The starting design is an antibody Fv, a pair of heavy and light variable domains, directed at an HPr family phosphocarrier protein from Eubacteriales.

Target sequence: MYSVEISVNNATGLHARPAAQLVGKAQKFSSKLIIHYNGKQADIKSIISVLAAGIKSGSVVTLEAEGSDEVEAANAIKELIESFTD

Starting design: VH: EVQLVESGGDLVKPGGSLKLSCAASGFTFEDDLMSWVRQTPDKRLEWVATINVDVGITYYPDTVKGRFTISRDNAKNTLYLQMSSLKSEDTAMYYCTRLELSRIDPTLGIPYWGQGTSVTVSS VL: NIMMTQSPSSLAVSAGEKVTMNCKSSQSLLQEFSGKNVLAWYQQKPGQSPKLLIYWASTRYSGVPDRFTGSGSGTDFTLTISSVQTEDLAVYYCHQQVGDNQSTFGGGTKLEIK

Co-folded model of the target and the binder:
Amino acid sequence: MYSVEISVNNATGLHARPAAQLVGKAQKFSSKLIIHYNGKQADIKSIISVLAAGIKSGSVVTLEAEGSDEVEAANAIKELIESFTD
Amino acid sequence: EVQLVESGGDLVKPGGSLKLSCAASGFTFEDDLMSWVRQTPDKRLEWVATINVDVGITYYPDTVKGRFTISRDNAKNTLYLQMSSLKSEDTAMYYCTRLELSRIDPTLGIPYWGQGTSVTVSS
Amino acid sequence: NIMMTQSPSSLAVSAGEKVTMNCKSSQSLLQEFSGKNVLAWYQQKPGQSPKLLIYWASTRYSGVPDRFTGSGSGTDFTLTISSVQTEDLAVYYCHQQVGDNQSTFGGGTKLEIK
Repeated sequence: MYSVEISVNNATGLHARPAAQLVGKAQKFSSKLIIHYNGKQADIKSIISVLAAGIKSGSVVTLEAEGSDEVEAANAIKELIESFTD
Repeated sequence: EVQLVESGGDLVKPGGSLKLSCAASGFTFEDDLMSWVRQTPDKRLEWVATINVDVGITYYPDTVKGRFTISRDNAKNTLYLQMSSLKSEDTAMYYCTRLELSRIDPTLGIPYWGQGTSVTVSS
Repeated sequence: NIMMTQSPSSLAVSAGEKVTMNCKSSQSLLQEFSGKNVLAWYQQKPGQSPKLLIYWASTRYSGVPDRFTGSGSGTDFTLTISSVQTEDLAVYYCHQQVGDNQSTFGGGTKLEIK
């Protein structure tokens, strides 16, 4: 189990195209990847789960990764989310 | 005014290959997830492929994985399905579909379907 | 893979009658974060492509008449047509897309009008 905090700073948050890009990146890793937000969980390998989470601009979320590539996955996802500029 | 027009369906022999096309209009093509869904002669519906906005990210069920390749050309607003090692059970009407990436409360399901293109795999 | 089973496979009713058809999944379709079930219903009239009727198990898509009602949760879902019209002759499909970017359809229920 590896956990990181991630700042969502882009204007749309994790909706629309950012959500699709996040899901696509997450699916390249074998680890289970769960974002925690407002006491709720989102499986970031599922576009439905990410969109349902409603993660807004300005949010700080916690990503939990569990698996053989958990550190690499968590760091890559953090970098991706914090790189969104739209 | 969303339009999805499939083409390229044909009669092919088992083991053969075929490439389907879907011409898209009326929306910003590069921003949406696109899929292929097929309907077999017994009227069952099966999802066969999805492509993400990142053209390198694709999804397939086990029934077609390794045989089918979904791709998109965003400059031409065109979705493709390359089929190889075709089997008789691949005989179907193939629909181009658009998965709407909605706002906070997305429509789940498939609101946009083409008219389909027919593929027959027969000796 | 989540298996979807529809029943009955076909039925025939008179115009004005109430119709109920069922869809069962092998696993829960509840998306725990939203509290909503990731289930859709489609209508396919003869010679046409499928058309979306219901999503989130019970939400009618734009332009769908009030006589179509989706209900149920978890693994058991129902589509009800409160007063069948002659134009409702179609095959009806349920469809799930929960959890892993995969989707499966039920086998369909064929509705005929006597």

Structures and outcomes alike are computed rather than measured, with each effect drawn from a comparison of predicted interfaces. Residues are numbered sequentially along each chain, not by an antibody scheme.

Heavy Glu30 and Asp31 meet target Arg17, while heavy Asn52, Val53, Ile57 and Tyr59 lie along the target helix bearing Ala20, Gly24 and Gln27. Heavy Leu33, Leu108 and Pro106 rest on target Ile47, Ile48 and Leu51, respectively. Light Gln31 and Phe33 sit beside target Ala52. This design is the first lead.

Is light Phe33→Ser favourable or unfavourable for binding? The CDR-L1 ring lies against target Lys40, Gln41, Ala52 and Ala53.

Favourable, by prediction, and the variant becomes the current lead. Serine touches target Ala42 and Ala53 and hydrogen-bonds to the Ser49 backbone. Elsewhere, heavy Leu108 reaches target Leu51, light Trp56 reaches target Ala52, and the light Ser34 backbone bonds to target Lys40. Removing a rigid ring may let the surrounding loops settle closer.

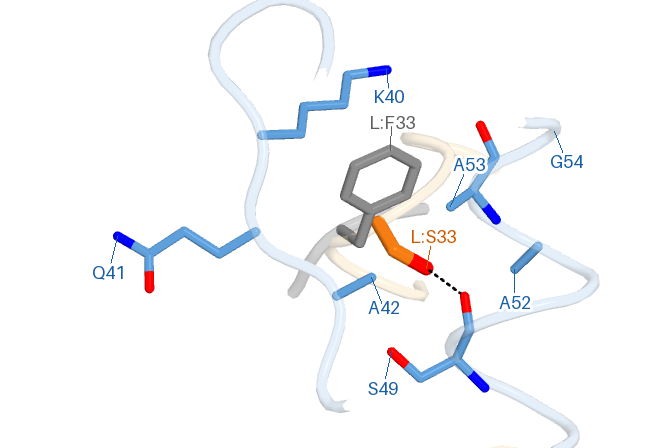
Light Phe33→Ser, with the old side chain in gray, the new one in orange, and target residues including Ala42, Ser49 and Ala53 in blue. Each close-up shows one of several predicted models, with close polar atoms joined by dashes; the text goes by what most predictions agree on, which may be fewer bonds.

What is light Asp100→Glu likely to do to binding? This CDR-L3 aspartate touches target Ser46 and Ile47, and hydrogen-bonds to Ser46 and the backbone of Ile47 and Ile48.

Likely diminish it. Of those bonds, glutamate keeps only the one to Ile47, and light Trp56 leaves target Ala52. Backbone NH groups at the start of a helix welcome a carboxylate, and the extra methylene probably spoils the fit.

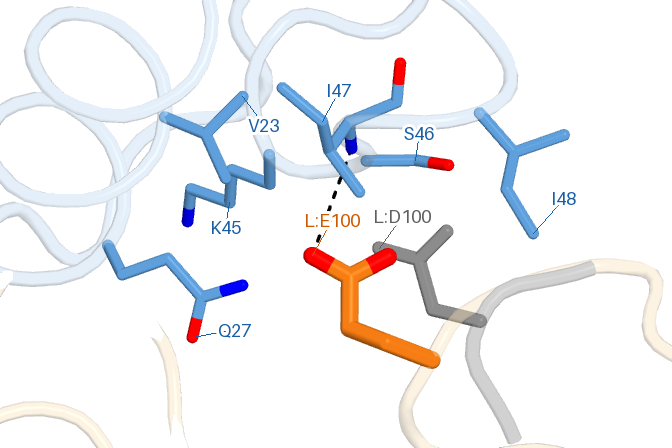
Light Asp100→Glu beside target Ser46, Ile47 and Ile48.

Is heavy Ile104→Arg harmful or helpful, at a CDR-H3 position that just grazes target His15?

Neither, the prediction suggests, so the current lead stays. Arginine finds no lasting partner, and the light Ser34 bond to target Lys40 disappears. The isoleucine probably contributes little to begin with.

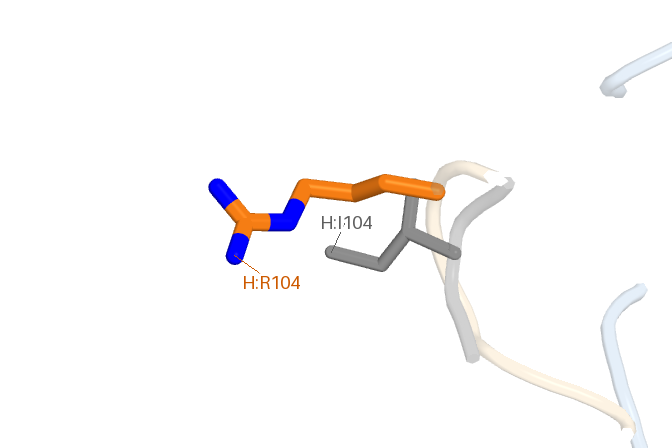
Heavy Ile104→Arg, with the old binder laid onto the new pose and no target residue near enough to draw.

Would you expect light Val98→Leu to help this binder engage the target? The CDR-L3 valine only brushes target Ile48.

No, modelled engagement seems unaffected, and valine stays. Leucine makes the same faint contact, so its added bulk apparently goes unused.

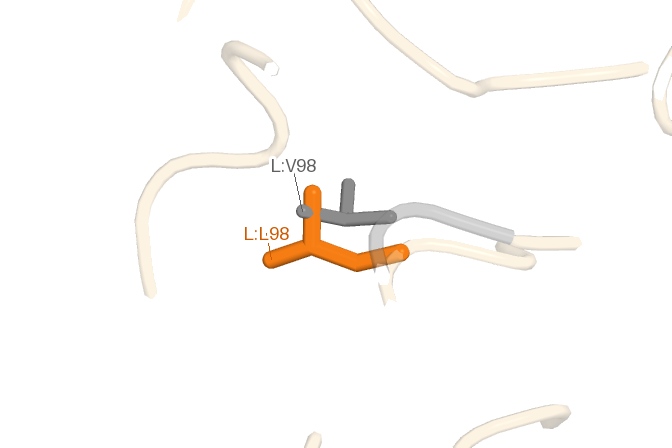
Light Val98→Leu, with no target residue near enough to draw.

With light Gly99→Ser, at the next CDR-L3 position skimming target Ile48, does the binder become less sticky?

No, it is predicted to be about equally sticky, and glycine stays. Serine hardly reaches Ile48 either. The heavy Glu30 backbone loses its bond to target Arg17, at no evident cost.

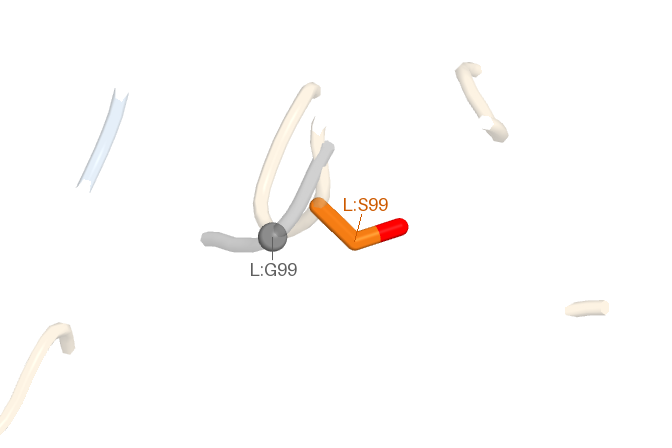
Light Gly99→Ser, with no target residue close enough to show.

Is light Asp100→Val favourable or unfavourable, given the aspartate's hydrogen bonds to target Ser46 and the Ile47 and Ile48 backbone?

Unfavourable, as computed. Valine touches Ile47, but its side chain cannot hydrogen-bond. Heavy Asn52 and Val53 gain contacts with target Ala20 and Arg17, while heavy Asp31, heavy Leu108 and light Ser33 lose packing. Nonpolar contact seems a poor substitute for the aspartate's bonds.

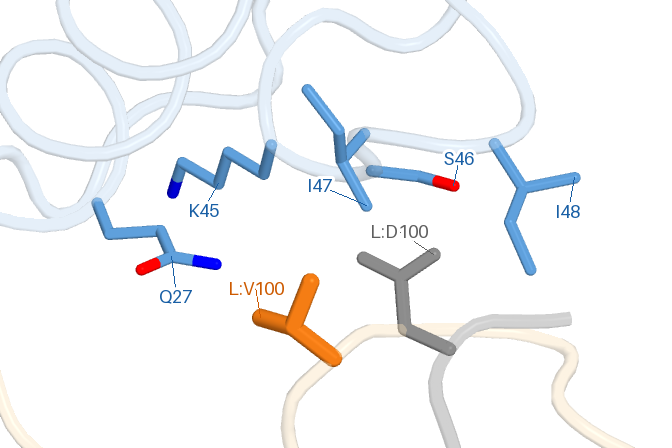
Light Asp100→Val near target Ser46, Ile47 and Ile48.

What is light Ser33→Asp likely to do to binding? The serine touches target Ala42 and Ala53 and bonds to the Ser49 backbone.

Likely diminish it. Aspartate touches only target Gln41, and light Ser34 loses its bond to target Lys40. A charge is probably hard to accommodate among alanines and backbone carbonyls, and no salt bridge to the lysine appears.

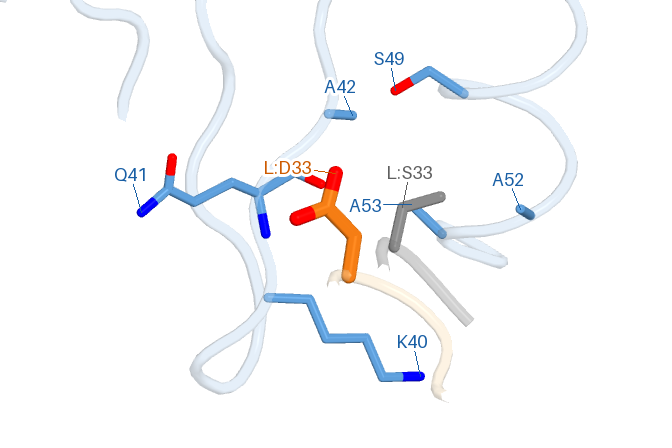
Light Ser33→Asp with target Lys40, Gln41, Ala42 and Ser49.

Is light Ser33→Met, in that same spot against target Ala42, Ser49 and Ala53, harmful or helpful?

Neither, by prediction, so serine stays. Methionine spreads over target Lys40, Gln41, Ala42 and Ala53, and heavy Asn52 bonds to the target Ala20 backbone. The serine's hydrogen bond goes, as do bonds from light Ser34 and some from light Asp100. The gains may simply offset the losses.

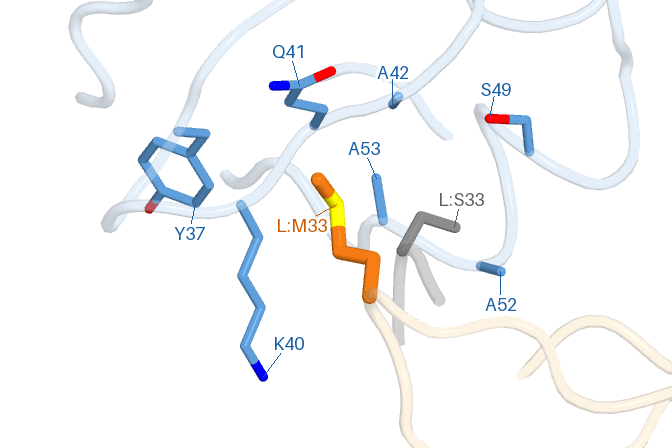
Light Ser33→Met with target Lys40, Gln41, Ala42 and Ala53.

Would you expect light Ser34→Asp to help engagement? This CDR-L1 serine rests on target Ala52 and bonds through its backbone to target Lys40.

No, it is expected to hinder engagement. Aspartate keeps Ala52 but loses Lys40, and light Ser33 lets go of target Ala42 and Ser49, although heavy Asn52 gains a bond to target Ala20. The added charge seems to unsettle this stretch of the loop.

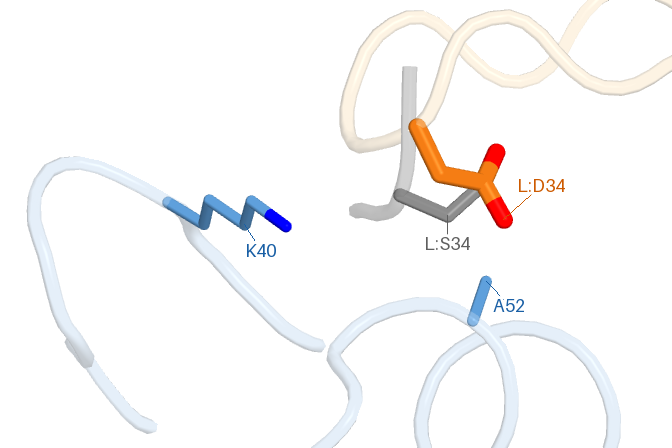
Light Ser34→Asp beside target Lys40 and Ala52.

With heavy Leu33→Arg, replacing the CDR-H1 leucine that rests on target Ile47, does the binder become less sticky?

Yes, it is predicted to be far less sticky. The variant cannot be placed reliably on the target, so its contacts are unknown. A plausible cause is the cost of burying a long, charged side chain against a hydrophobic one.

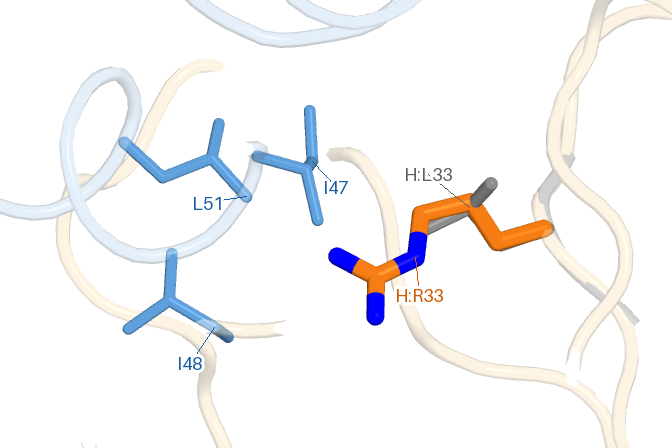
Heavy Leu33→Arg laid onto the earlier design's pose, with target Ile47, Ile48 and Leu51.

Is heavy Leu33→Gly, at the same contact with target Ile47, favourable or unfavourable?

Unfavourable, in the prediction. Glycine makes no stable contact with the target. Since removing the side chain hurts without introducing any charge, the leucine's hydrophobic packing probably matters in itself.

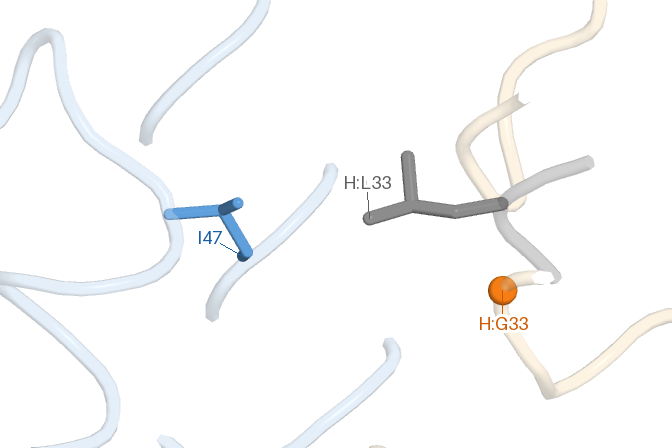
Heavy Leu33→Gly beside target Ile47.

What is light Ser33→Gly likely to do to binding, given the serine's contacts with target Ala42, Ser49 and Ala53?

Likely nothing, and serine stays. Glycine instead forms a hydrogen bond between its backbone and that of target Gln41, while light Ser34 loses target Lys40. The serine hydroxyl thus looks dispensable, and the earlier gain may owe more to the removal of phenylalanine.

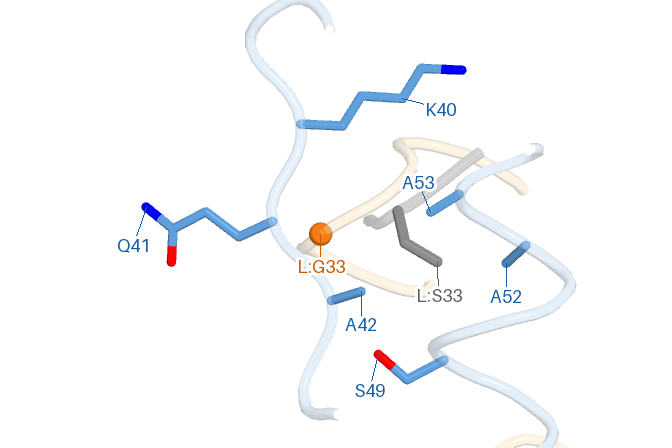
Light Ser33→Gly with target Gln41, Ala42, Ser49 and Ala53.

Is heavy Ile57→His harmful or helpful? The CDR-H2 isoleucine leans on target Gln27.

Apparently neither, as modelled, so isoleucine stays. Histidine touches target Gly24 and Gln27 and hydrogen-bonds to the latter. The new bond may only repay the cost of taking polar groups out of water.

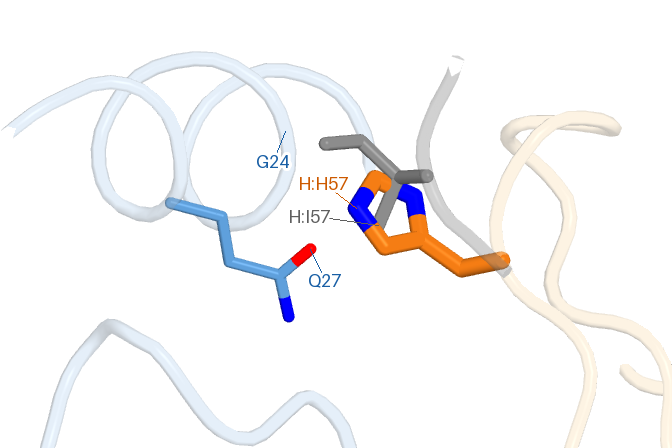
Heavy Ile57→His beside target Gly24 and Gln27.

Would you expect heavy Ser102→Tyr to help engagement, at a CDR-H3 position with no consistent target contact?

No, predicted engagement seems unaffected, and serine stays. Tyrosine finds no partner either, presumably because the ring has no target surface within reach.

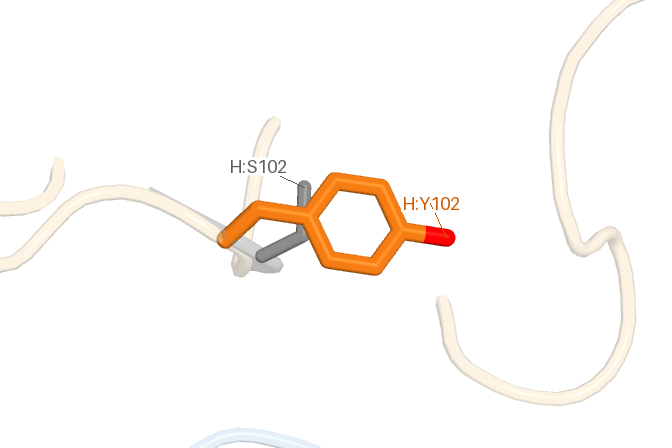
Heavy Ser102→Tyr, with the old binder laid onto the new pose and no target residue near enough to draw.

With heavy Asp54→Leu, does the binder become less sticky? In the current lead, this CDR-H2 aspartate forms a salt bridge with target Lys28.

No, it is predicted to become stickier, and this variant, which keeps light Ser33, is now the current lead. Leucine lies against target Arg17, Ala20 and Gln21. Heavy Glu30 trades its backbone bond to target Arg17 for a salt bridge, while heavy Asp31 and Val53 lose some packing. Covering the helix surface, along with the new ion pair, seems to be worth more than the old salt bridge.

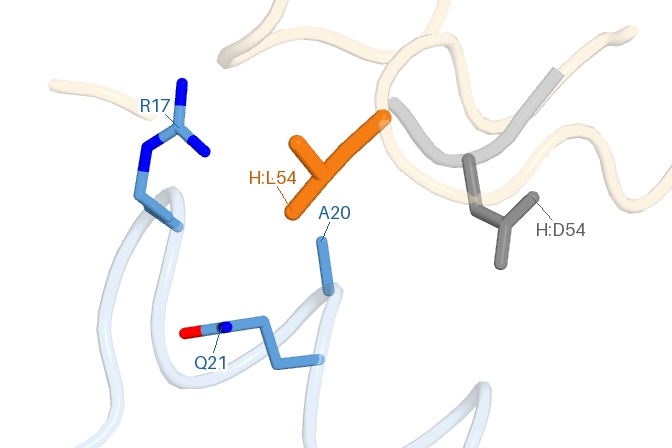
Heavy Asp54→Leu, with the old binder laid onto the new pose, beside target Arg17, Ala20 and Gln21.

On this new lead, is light Asp100→Glu favourable or unfavourable? The aspartate still bonds to target Ser46 and the Ile47 and Ile48 backbone.

Unfavourable, by prediction. Glutamate touches all of these residues and keeps the Ser46 bond, but loses the backbone bonds. This again suggests that the reach of the carboxylate matters, beyond its charge.

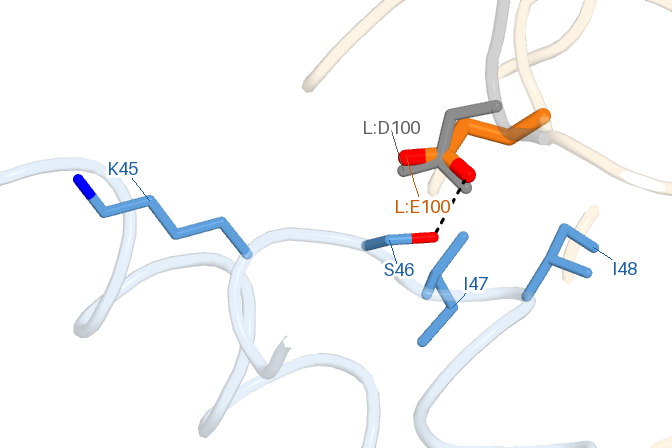
Light Asp100→Glu with target Lys45, Ser46, Ile47 and Ile48.

What is heavy Asn52→Leu likely to do to binding? The CDR-H2 asparagine now makes only glancing contact with target Ala20.

Likely enhance it, and the mutation joins the current lead. Leucine nestles against target Ala20, Val23 and Ile47, and heavy Val55 gains contact with target Gly24. It probably fills a hydrophobic patch between the helices that the polar amide leaves uncovered.

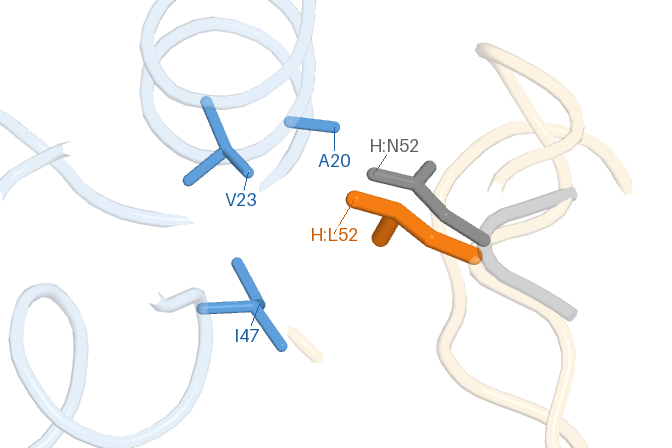
Heavy Asn52→Leu with target Ala20, Val23 and Ile47.

Is light Gln31→His harmful or helpful? The CDR-L1 glutamine sits against target Ala52.

Neither, the prediction suggests, and glutamine stays. Histidine keeps Ala52 and adds target Ser49. Light Ser33 gains contacts with target Gln41, Ser49 and Ala52 but loses its bond to the Ala53 backbone. The contacts do not explain why these additions bring no benefit.

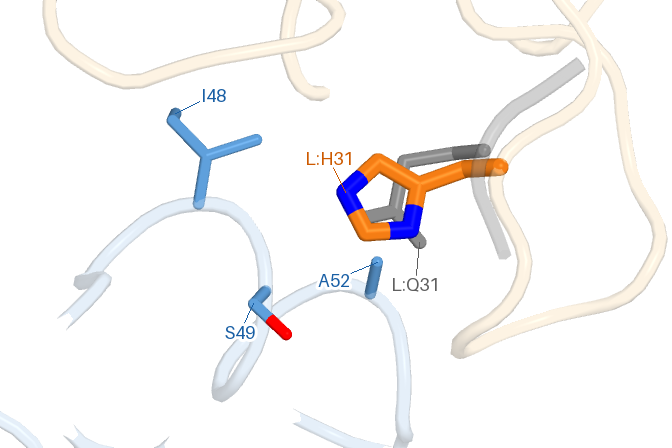
Light Gln31→His beside target Ile48, Ser49 and Ala52.

The best design overall carries light Phe33→Ser, heavy Asp54→Leu and heavy Asn52→Leu. It is predicted to bind far better than the start, and its interface is modelled with confidence.

Final design: VH: EVQLVESGGDLVKPGGSLKLSCAASGFTFEDDLMSWVRQTPDKRLEWVATILVLVGITYYPDTVKGRFTISRDNAKNTLYLQMSSLKSEDTAMYYCTRLELSRIDPTLGIPYWGQGTSVTVSS VL: NIMMTQSPSSLAVSAGEKVTMNCKSSQSLLQESSGKNVLAWYQQKPGQSPKLLIYWASTRYSGVPDRFTGSGSGTDFTLTISSVQTEDLAVYYCHQQVGDNQSTFGGGTKLEIK

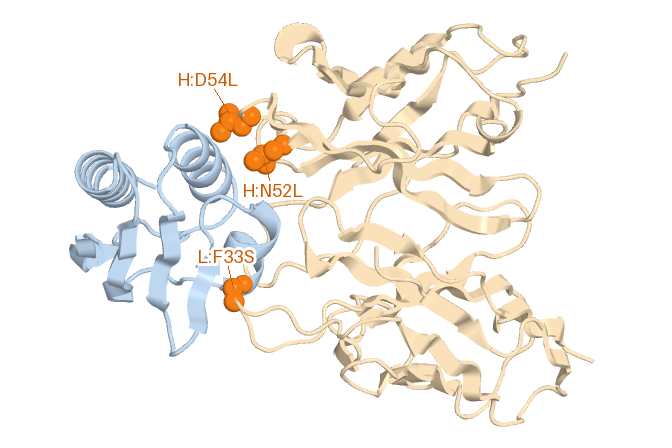
The whole final complex, with the target in pale blue, the binder in pale orange, and the side chains that differ from the start as orange spheres.

What, then, does this target want from a binder?

The predictions favour hydrophobic cover for its helices: heavy Leu52 and Leu54 around target Ala20, and heavy Leu33 on target Ile47. Heavy Leu101, Pro106 and Leu108 extend that cover around target Leu51, and heavy Glu30 and Asp31 pair with target Arg17, although no variant tests these positions. The clearest polar requirement is light Asp100, whose short carboxylate bonds to target Ser46 and the backbone just beyond it. Light position 33 does best with a small or flexible uncharged residue, such as serine, glycine or methionine.

The predictions disfavour phenylalanine at light 33, aspartate at light 33 or 34, glutamate or valine at light 100, and glycine or especially arginine at heavy 33. Extra bulk at the fringes of CDR-H3 and CDR-L3 brings no predicted gain; a nonpolar side chain is favoured where it has nonpolar target surface to cover.